# Substitutions in a minibinder against an actinomycete toxin deaminase

The target was a nucleic acid/nucleotide deaminase of a polymorphic toxin system from Actinomycetes, possibly a single domain of the protein.

Target sequence: MTTRSTLAPHVIPWAGEVVLPERTILTPAGVFYADPRVDRGSRDDDQVLWLVCGGQQTGRRVFQVMHPARQREAMRALRCVTCNEPGARNADGMLWLLPLLAEGTGWEGVQTTVPPSCEPCADRVAERCPWMRDGYVRLRVRVAEQIGVRGTLYPRPGQPDPVRSDVLVRYDSPDARYVVARYAVRELSEATVEAIVTNPAGTACPYADAALMKGISS

Starting 69-residue minibinder: MLKEFVEFLKEFFKKKTLTKKDIEEYSEKVEEFYDEFGELLEIIPLSPNETLIIFKDKKGEEIKVIIKE

A model of the two together, with the target as the first chain:
């Protein structure tokens, strides 16, 4: 094989891909971009507003975040986080690779921004993915409901509340009209731990905080 | 007209959920507003019967209009 594949996952943005500074307007019906054409083009199937990215696939990869549009589509269509091919499925469910949680909490009901994996990409994760350095789990998941988004939550017009960054907002919440999303979130249920790989040195994963939110009840 | 735009917004803001069709209609009305008046900056409900609209007119000046029901 002569292909020189990219080392970074598909959802990891290039430095040249930047969030565009689109102005927002708060209204009684929700948050909107001021430019109606931008607003119309920045909504998902649940009419949640999303960050707008532009620019070019140039420069280094930025592993601290995911590209909103690519992450959204990979989550919607259950595509591999790394290569964008379909996620691997077997009798126990679809494959997820997740960074280990800080403590020995269970994996049932884990809420994640990480899209699934295919088997070839999963087999290479230990060699190629810096965000798995502190260890990871291979999960087989039968139910992966897309429950909402993670992003910036704005207050209603005239309310004194501050803007809240990095908040999980469920689609059935009234807050969904006031969020600008960066990530789609799936809740992983009927999950089976297929394997756990630990890093003996205990090196912290730089992406663990961005990748996982533990469910509030399970 | 400004009055018609305000009437549209009043009905639009009563919606509990927004469908794709709702967003398309909103976008069309805001485009019409931009074509006629200028850039919409803020829409602030002052009371159940009063709405403040702030826009930048085509000369670049900020205009504040209070519309009462």
């Amino acid at each position: 094989m002569t292909t020189r594949s990219t080392l970074a996952p598909h959802v990891i943005p290039w430095a040249g891909e930047v969030v565009l500074p689109e102005r927002t307007i708060l209204t009684p019906a929700g948050v909107f971009y001021a430019d109606p054409r931008v607003d119309r083009g920045s909504r998902d199937d649940d009419q949640v507003l999303w960050l707008v990215c532009g620019g070019q696939q140039t420069g280094r990869r930025v592993f601290q975040v995911m590209h909103p549009a690519r992450q959204r589509e990979a989550m919607r269509a259950l595509r591999c986080v790394t290569c964008n091919e379909p996620g691997a499925r077997n009798a126990d469910g679809m494959l997820w690779l997740l960074p280990l949680l800080a403590e020995g909490t269970g994996w049932e009901g884990v809420q994640t921004t990480v899209p699934p994996s295919c088997e070839p990409c999963a087999d290479r994760v230990a060699e190629r993915c810096p965000w798995m350095r502190d260890g990871y789990v291979r999960l087989r998941v039968r139910v992966a409901e897309q429950i909402g988004v993670r992003g910036t939550l704005y207050p209603r017009p005239g309310q004194p509340d501050p803007v809240r960054s990095d908040v999980l907002v469920r689609y059935d919440s009234p807050d969904a009209r006031y969020v600008v999303a960066r990530y789609a979130v799936r809740e992983l249920s009927e999950a089976t731990v297929e394997a756990i790989v630990t890093n003996p040195a205990g090196t912290a994963c730089p992406y663990a905080d961005a990748a996982l939110m533990k469910g509030i009840s399970s | 007209m400004l009055k018609e735009f305000v009437e549209f917004l009043k009905e639009f803001f009563k919606k509990k959920t927004l469908t794709k069709k709702d967003i398309e209609e909103y976008s069309e009305k805001v485009e019409e507003f931009y074509d006629e008046f200028g850039e919409l900056l803020e829409i602030i409900p002052l009371s159940p019967n009063e709405t403040l609209i702030i826009f930048k007119d085509k000369k670049g000046e900020e205009i504040k209009v209070i519309i009462k029901e």

The site comprised a largely nonpolar stretch of the target (I25 to A34), an arginine-bearing helix (P36 to R40) and surrounding residues, including R23, Q47, P157 and R177. All structures and outcomes were computed, and none was tested by experiment. Substituted positions below always belong to the binder.

## Helices and first strand

Trial 1 changed S to V at position 27, P to N at 45 and L to I at 52. S27 had hydrogen-bonded to the backbone of target P36 and touched R40, P45 had rested on target P28, and L52 had no steady partner. The predicted effect was negative. V27 and N45 retained the same neighbours, but valine could not make the hydrogen bond, which may have contributed.

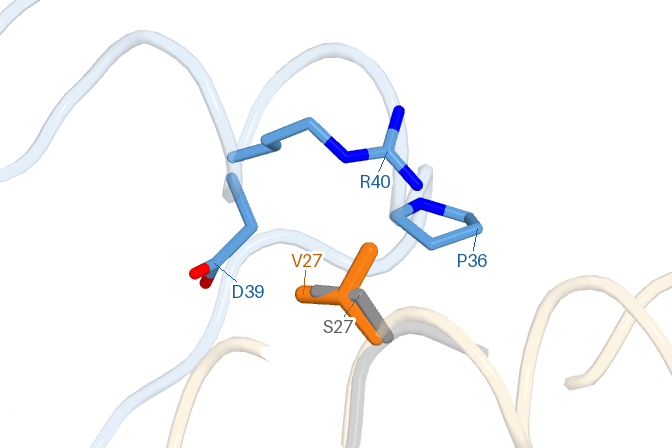
S to V at position 27 beside target P36, D39 and R40, with the old side chain gray, the new one orange and target residues blue. Throughout, dashed lines are the polar contacts of just the one model drawn; the discussion ignores those that don't recur across predictions.

Trial 2 combined F to W at position 13, K to S at 15 and E to D at 24. F13 had covered target T27 to A29, K15 had bonded to target R177, and E24 had grazed target R40. Predicted affinity held level, and the parent sequence was kept. W13 still covered P28 and A29, and the R177 bond survived, presumably because it used the binder's backbone.

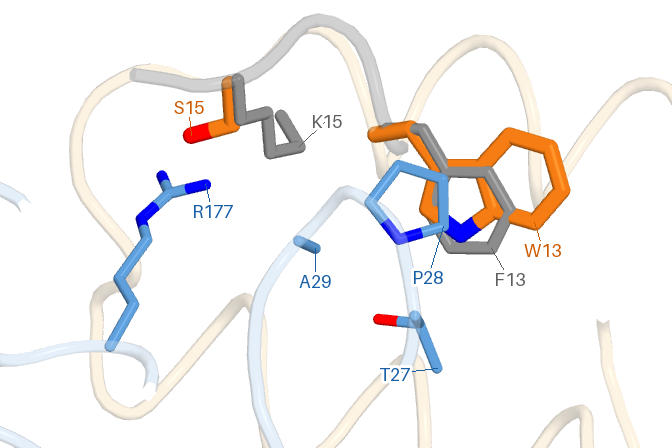
F to W at position 13 and K to S at 15, with target T27, P28, A29 and R177.

Trial 3 changed L to F at position 40 and L to I at 41. L40 had packed against target I25 and made a backbone hydrogen bond to R23, while L41 only brushed them. The predicted loss was large, and the variant could not be placed confidently. Added bulk or altered branching may have disturbed the strand's fit.

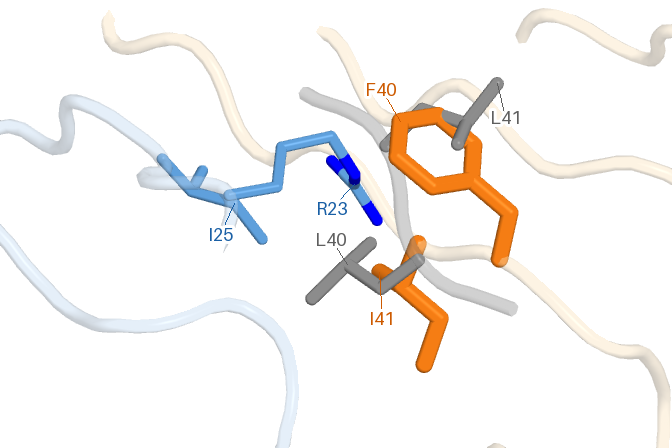
L to F at position 40 and L to I at 41, overlaid on the parent pose near target R23 and I25.

Trial 4 introduced E to R at position 24, at the margin of target R40, and Y to R at 34, where tyrosine had touched target P36 and bonded to the A34 backbone. The modelled interaction was about as strong, and neither substitution was kept. R34 paired with target D35 but lay near R37, so attraction and repulsion may have cancelled.

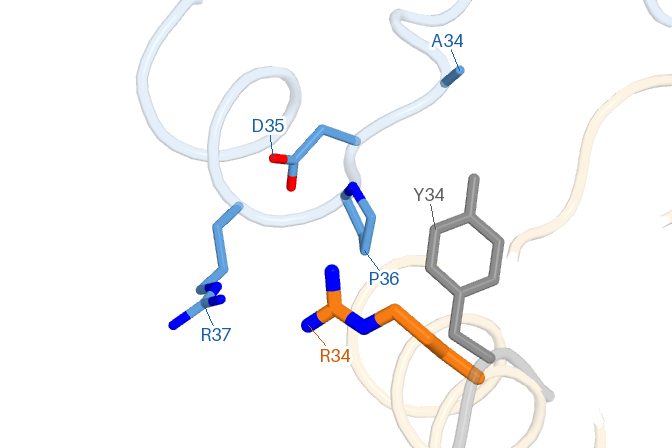
Y to R at position 34, with target A34 to R37.

Trial 5 changed L to H at position 18 and E to Y at 24. L18 had lightly touched target A29, F32 and Q47, as E24 had target R40. Predicted affinity fell sharply, with no reliable pose. Such marginal contacts did not explain the result.

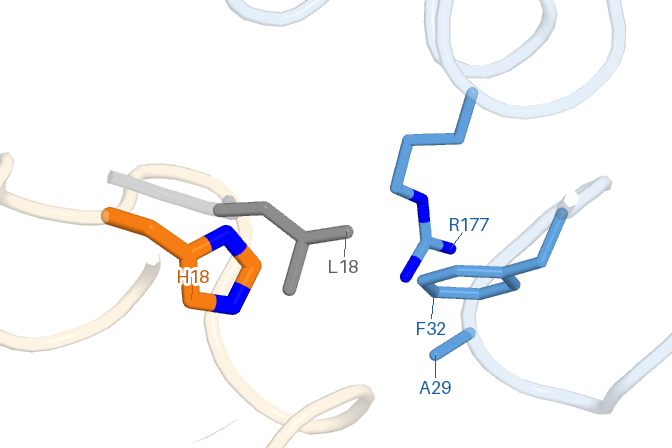
L to H at position 18, overlaid on the parent pose near target A29, F32 and R177.

## Around target P28 and A29

Trial 6 paired Y to V at position 34, beside target A34 and P36, with P to T at 45, on target P28. The predicted effect was neutral, so the parent sequence stood. V34 lost steady contact and T45 only skimmed target P28 and P157, suggesting that the tyrosine's contacts were dispensable here.

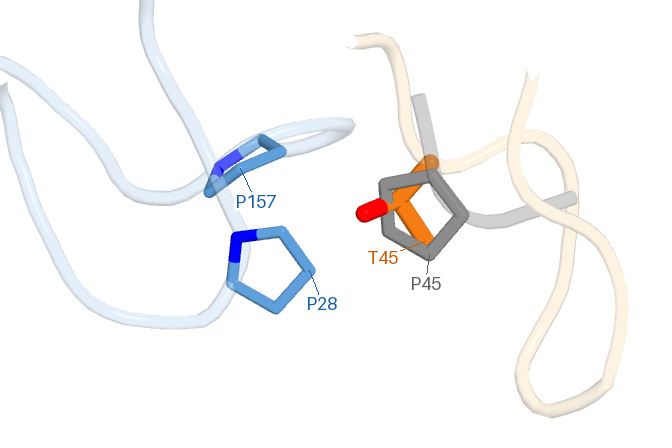
P to T at position 45, with target P28 and P157.

Trial 7 again changed P to T at position 45, on target P28, now with T to Q at 51, which had lacked a steady contact. The modelled interaction got stronger, and this variant became the parent sequence. T45 lay against target P157 and G158 while Q51 took over P28. The pair probably widened the interface, although neither substitution was tested alone.

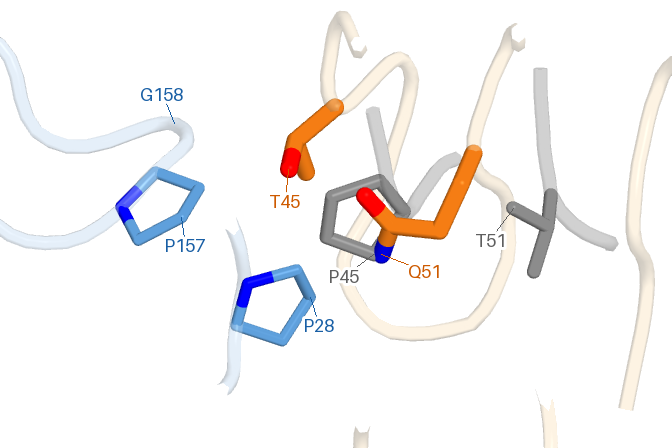
P to T at position 45 and T to Q at 51, with target P28, P157 and G158.

Trial 8 changed L to I at position 18 and Q to I at 51. In the new parent sequence, L18 packed against target A29, F32 and R177, and Q51 against target P28. A large predicted loss followed. I18 retained only R177, and I51 lost P28. Side chains branched close to the backbone may have reached these surfaces poorly.

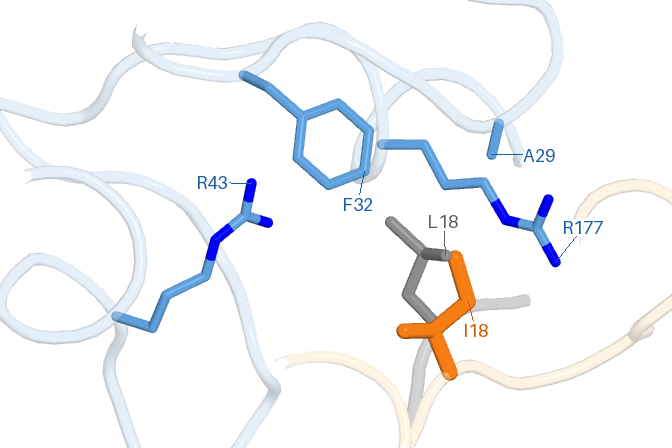
L to I at position 18, with target A29, F32, R43 and R177.

## The target's arginines

Trial 9 combined S to H at position 27, E to S at 31 and Y to L at 34. S27 had touched target R40, E31 had formed salt bridges with target R37 and R40, and Y34 had engaged target A34 and P36. Predicted affinity scarcely moved, and the variant was set aside. H27 packed along target P36, D39 and R40 and hydrogen-bonded to D39, perhaps offsetting the lost bridges, while L34 stayed on P36.

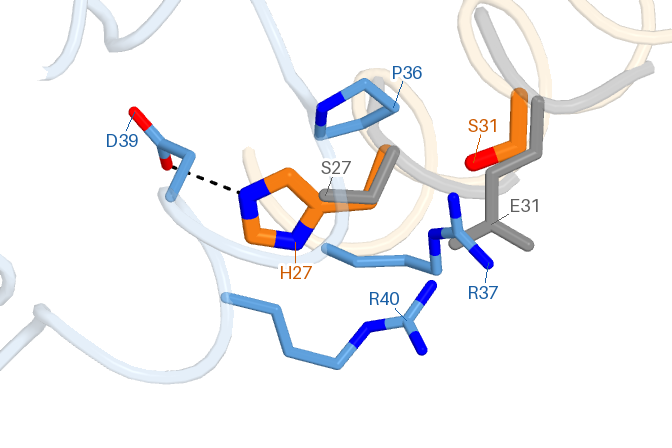
S to H at position 27 and E to S at 31, with target P36, R37, D39 and R40.

Trial 10 changed K to D at position 15 and L to E at 40. The old residues had made backbone hydrogen bonds to target R177 and R23, respectively, and L40 had covered target I25. The modelled interaction got much weaker, and no dependable pose emerged. Placing a charge against nonpolar I25 was one plausible cause.

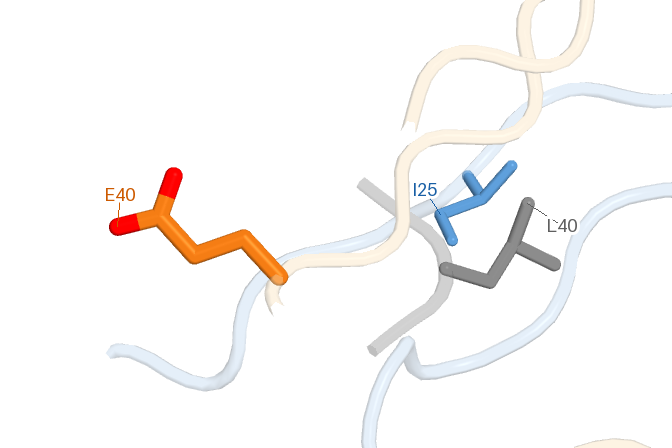
L to E at position 40, overlaid on the parent pose near target I25.

Trial 11 introduced Y to K at position 26, which had packed against target F32, and E to D at 39, which had formed a salt bridge with target R23. The predicted effect was strongly negative, leaving the binder's placement uncertain. Losing the aromatic ring, shortening the acid's reach, or both could have been responsible.

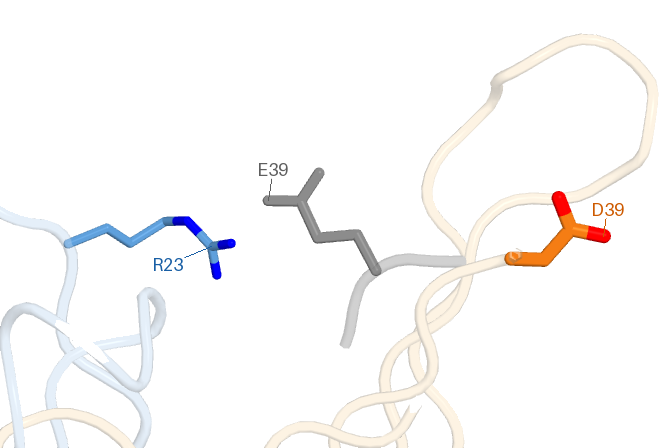
E to D at position 39, overlaid on the parent pose near target R23.

Trial 12 changed T to I at position 17, which had grazed target R177, and E to K at 31, the partner of target R37 and R40. Predicted affinity fell steeply, and no convincing complex was obtained. Lysine was probably repelled by the arginines, though a contribution from I17 could not be excluded.

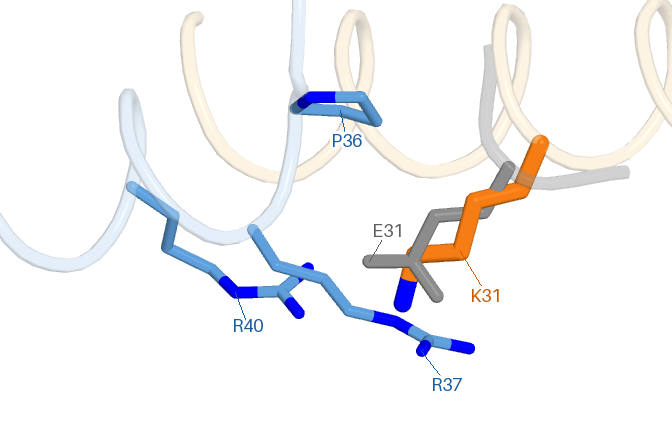
E to K at position 31, overlaid on the parent pose near target P36, R37 and R40.

Trial 13 paired E to S at position 31, facing the same arginines, with Q to T at 51, on target P28. There was no clear predicted gain or loss, and the parent sequence was retained. S31 merely brushed target P36, and T51 lost P28. Binder S27 regained its hydrogen bond to the P36 backbone, which may have compensated.

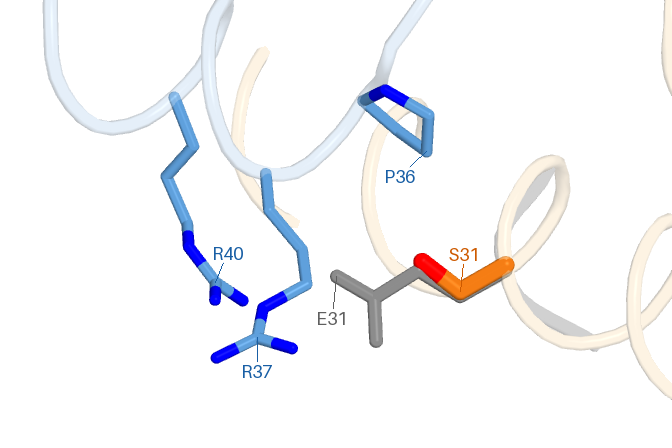
E to S at position 31, with target P36, R37 and R40.

## The binder's second helix and its loops

Trial 14 changed E to D at position 24, then without a steady partner, and V to T at 30, on target P36. The predicted effect was positive, and both substitutions were carried forward. D24 made a backbone hydrogen bond to target R40 and T30 stayed on P36, while binder L40 lost its bond to target R23. The contacts left the cause unclear, particularly as D24 had also appeared in neutral trial 2.

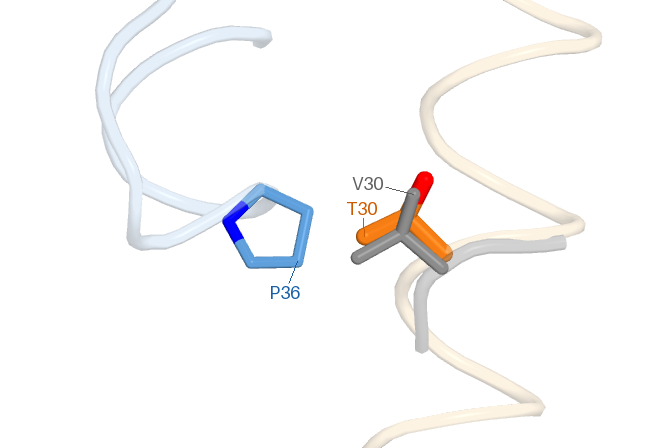
V to T at position 30, with target P36.

Trial 15 made a single substitution, S to L at position 27, where serine had touched target R40. Predicted affinity rose, and L27 entered the parent sequence. Leucine spread across target P36, D39 and R40, although binder D24 lost its hydrogen bond. Fuller packing along the target helix was the likely benefit, and the shorter valine of trial 1 had not reached D39.

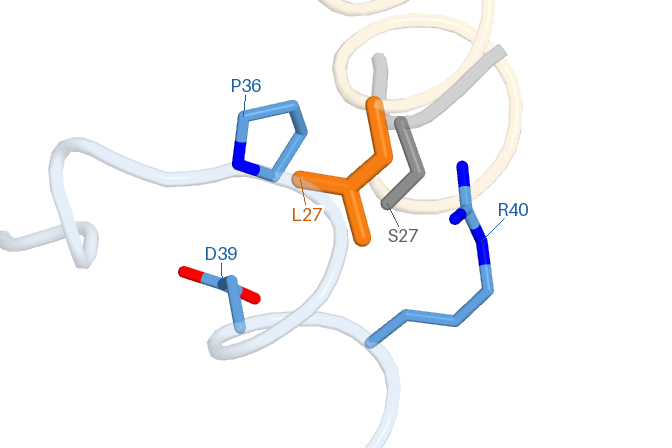
S to L at position 27, with target P36, D39 and R40.

Trial 16 combined L to Q at position 18, E to D at 28 and E to L at 69. L18 had rested on target A29, E28 had skimmed target R40, and E69 had no lasting contact. The result was a predicted gain, and all three were adopted. Q18 kept A29, D28 formed a salt bridge with R40, and L69 reached target P28. These additions may together have outweighed losses elsewhere, including the bond from binder K15 to target R177.

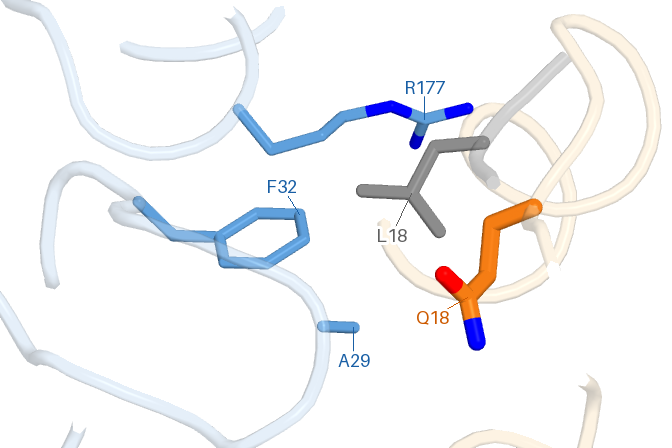
L to Q at position 18, with target A29, F32 and R177.

Trial 17 changed L to M at position 27, which had spanned target P36, D39 and R40. The modelled interaction got weaker. M27 kept those contacts and added target F32, but binder E31 and D35 lost their salt bridges to target R37. The longer, more flexible side chain may have shifted the helices at the expense of charge pairing.

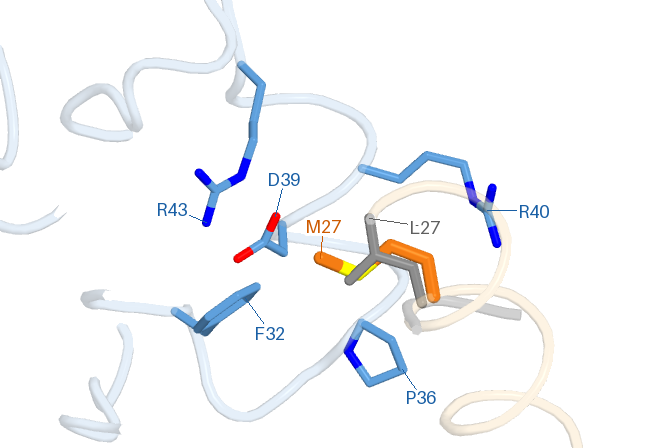
L to M at position 27, with target F32, P36, D39, R40 and R43.

Trial 18 changed E to H at position 31, where glutamate had packed against target P36 and R37 and paired with R37 and R40. Predicted affinity fell. H31 preserved the packing without the salt bridges, and binder D35 also lost R37, although binder D24 gained a bridge to R40. Charge pairing probably mattered here, but serine had been tolerated in earlier combinations, so histidine's bulk or the changed surroundings may also have counted.

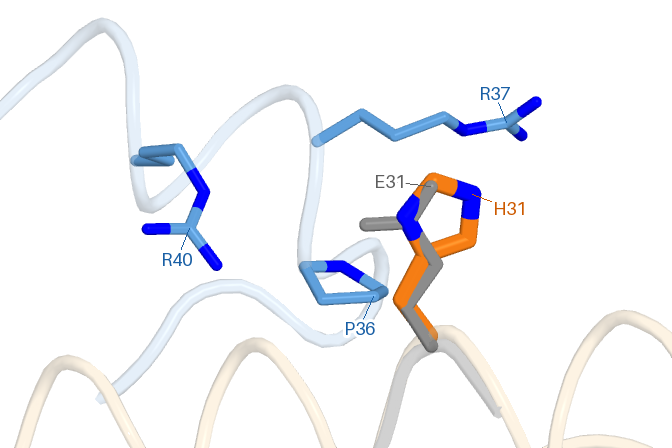
E to H at position 31, with target P36, R37 and R40.

## The whole interface

The best design came from trial 16, with a confidently modelled interface and a large predicted gain over the start. It carried Q18, D24, L27, D28, T30, T45, Q51 and L69.

Final sequence: MLKEFVEFLKEFFKKKTQTKKDIDEYLDKTEEFYDEFGELLEIITLSPNEQLIIFKDKKGEEIKVIIKL

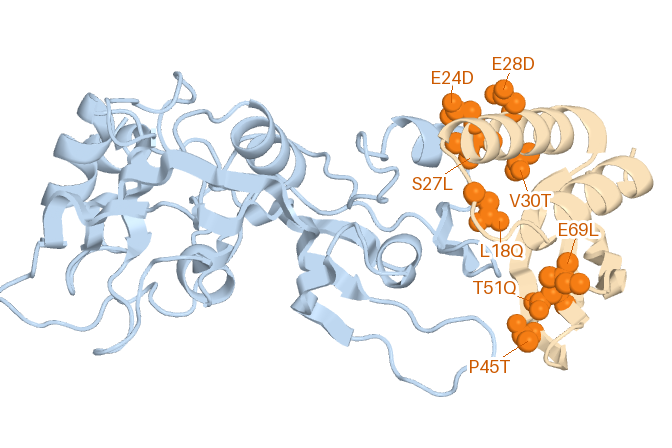
The final complex, with the target pale blue, the binder pale orange and side chains that differ from the start as orange spheres.

The predictions favored nonpolar packing bordered by acids. Aromatic binder residues F12, F13 and Y26 covered the target between T27 and F32, and binder L40 covered target I25. Leucine at position 27 suited the target helix better than serine or methionine. Binder D28, E31 and D35 met target R37 and R40, while binder E39 met target R23. Binder T45, Q51 and L69 extended the interface over target P157, G158 and P28, whereas position 34 tolerated varied side chains.

The predictions disfavored histidine at position 31 and methionine at 27. Lysine at 26 or 31, aspartate at 39, phenylalanine or glutamate at 40, and histidine or isoleucine at 18 also appeared best avoided, although each was tested only alongside another substitution.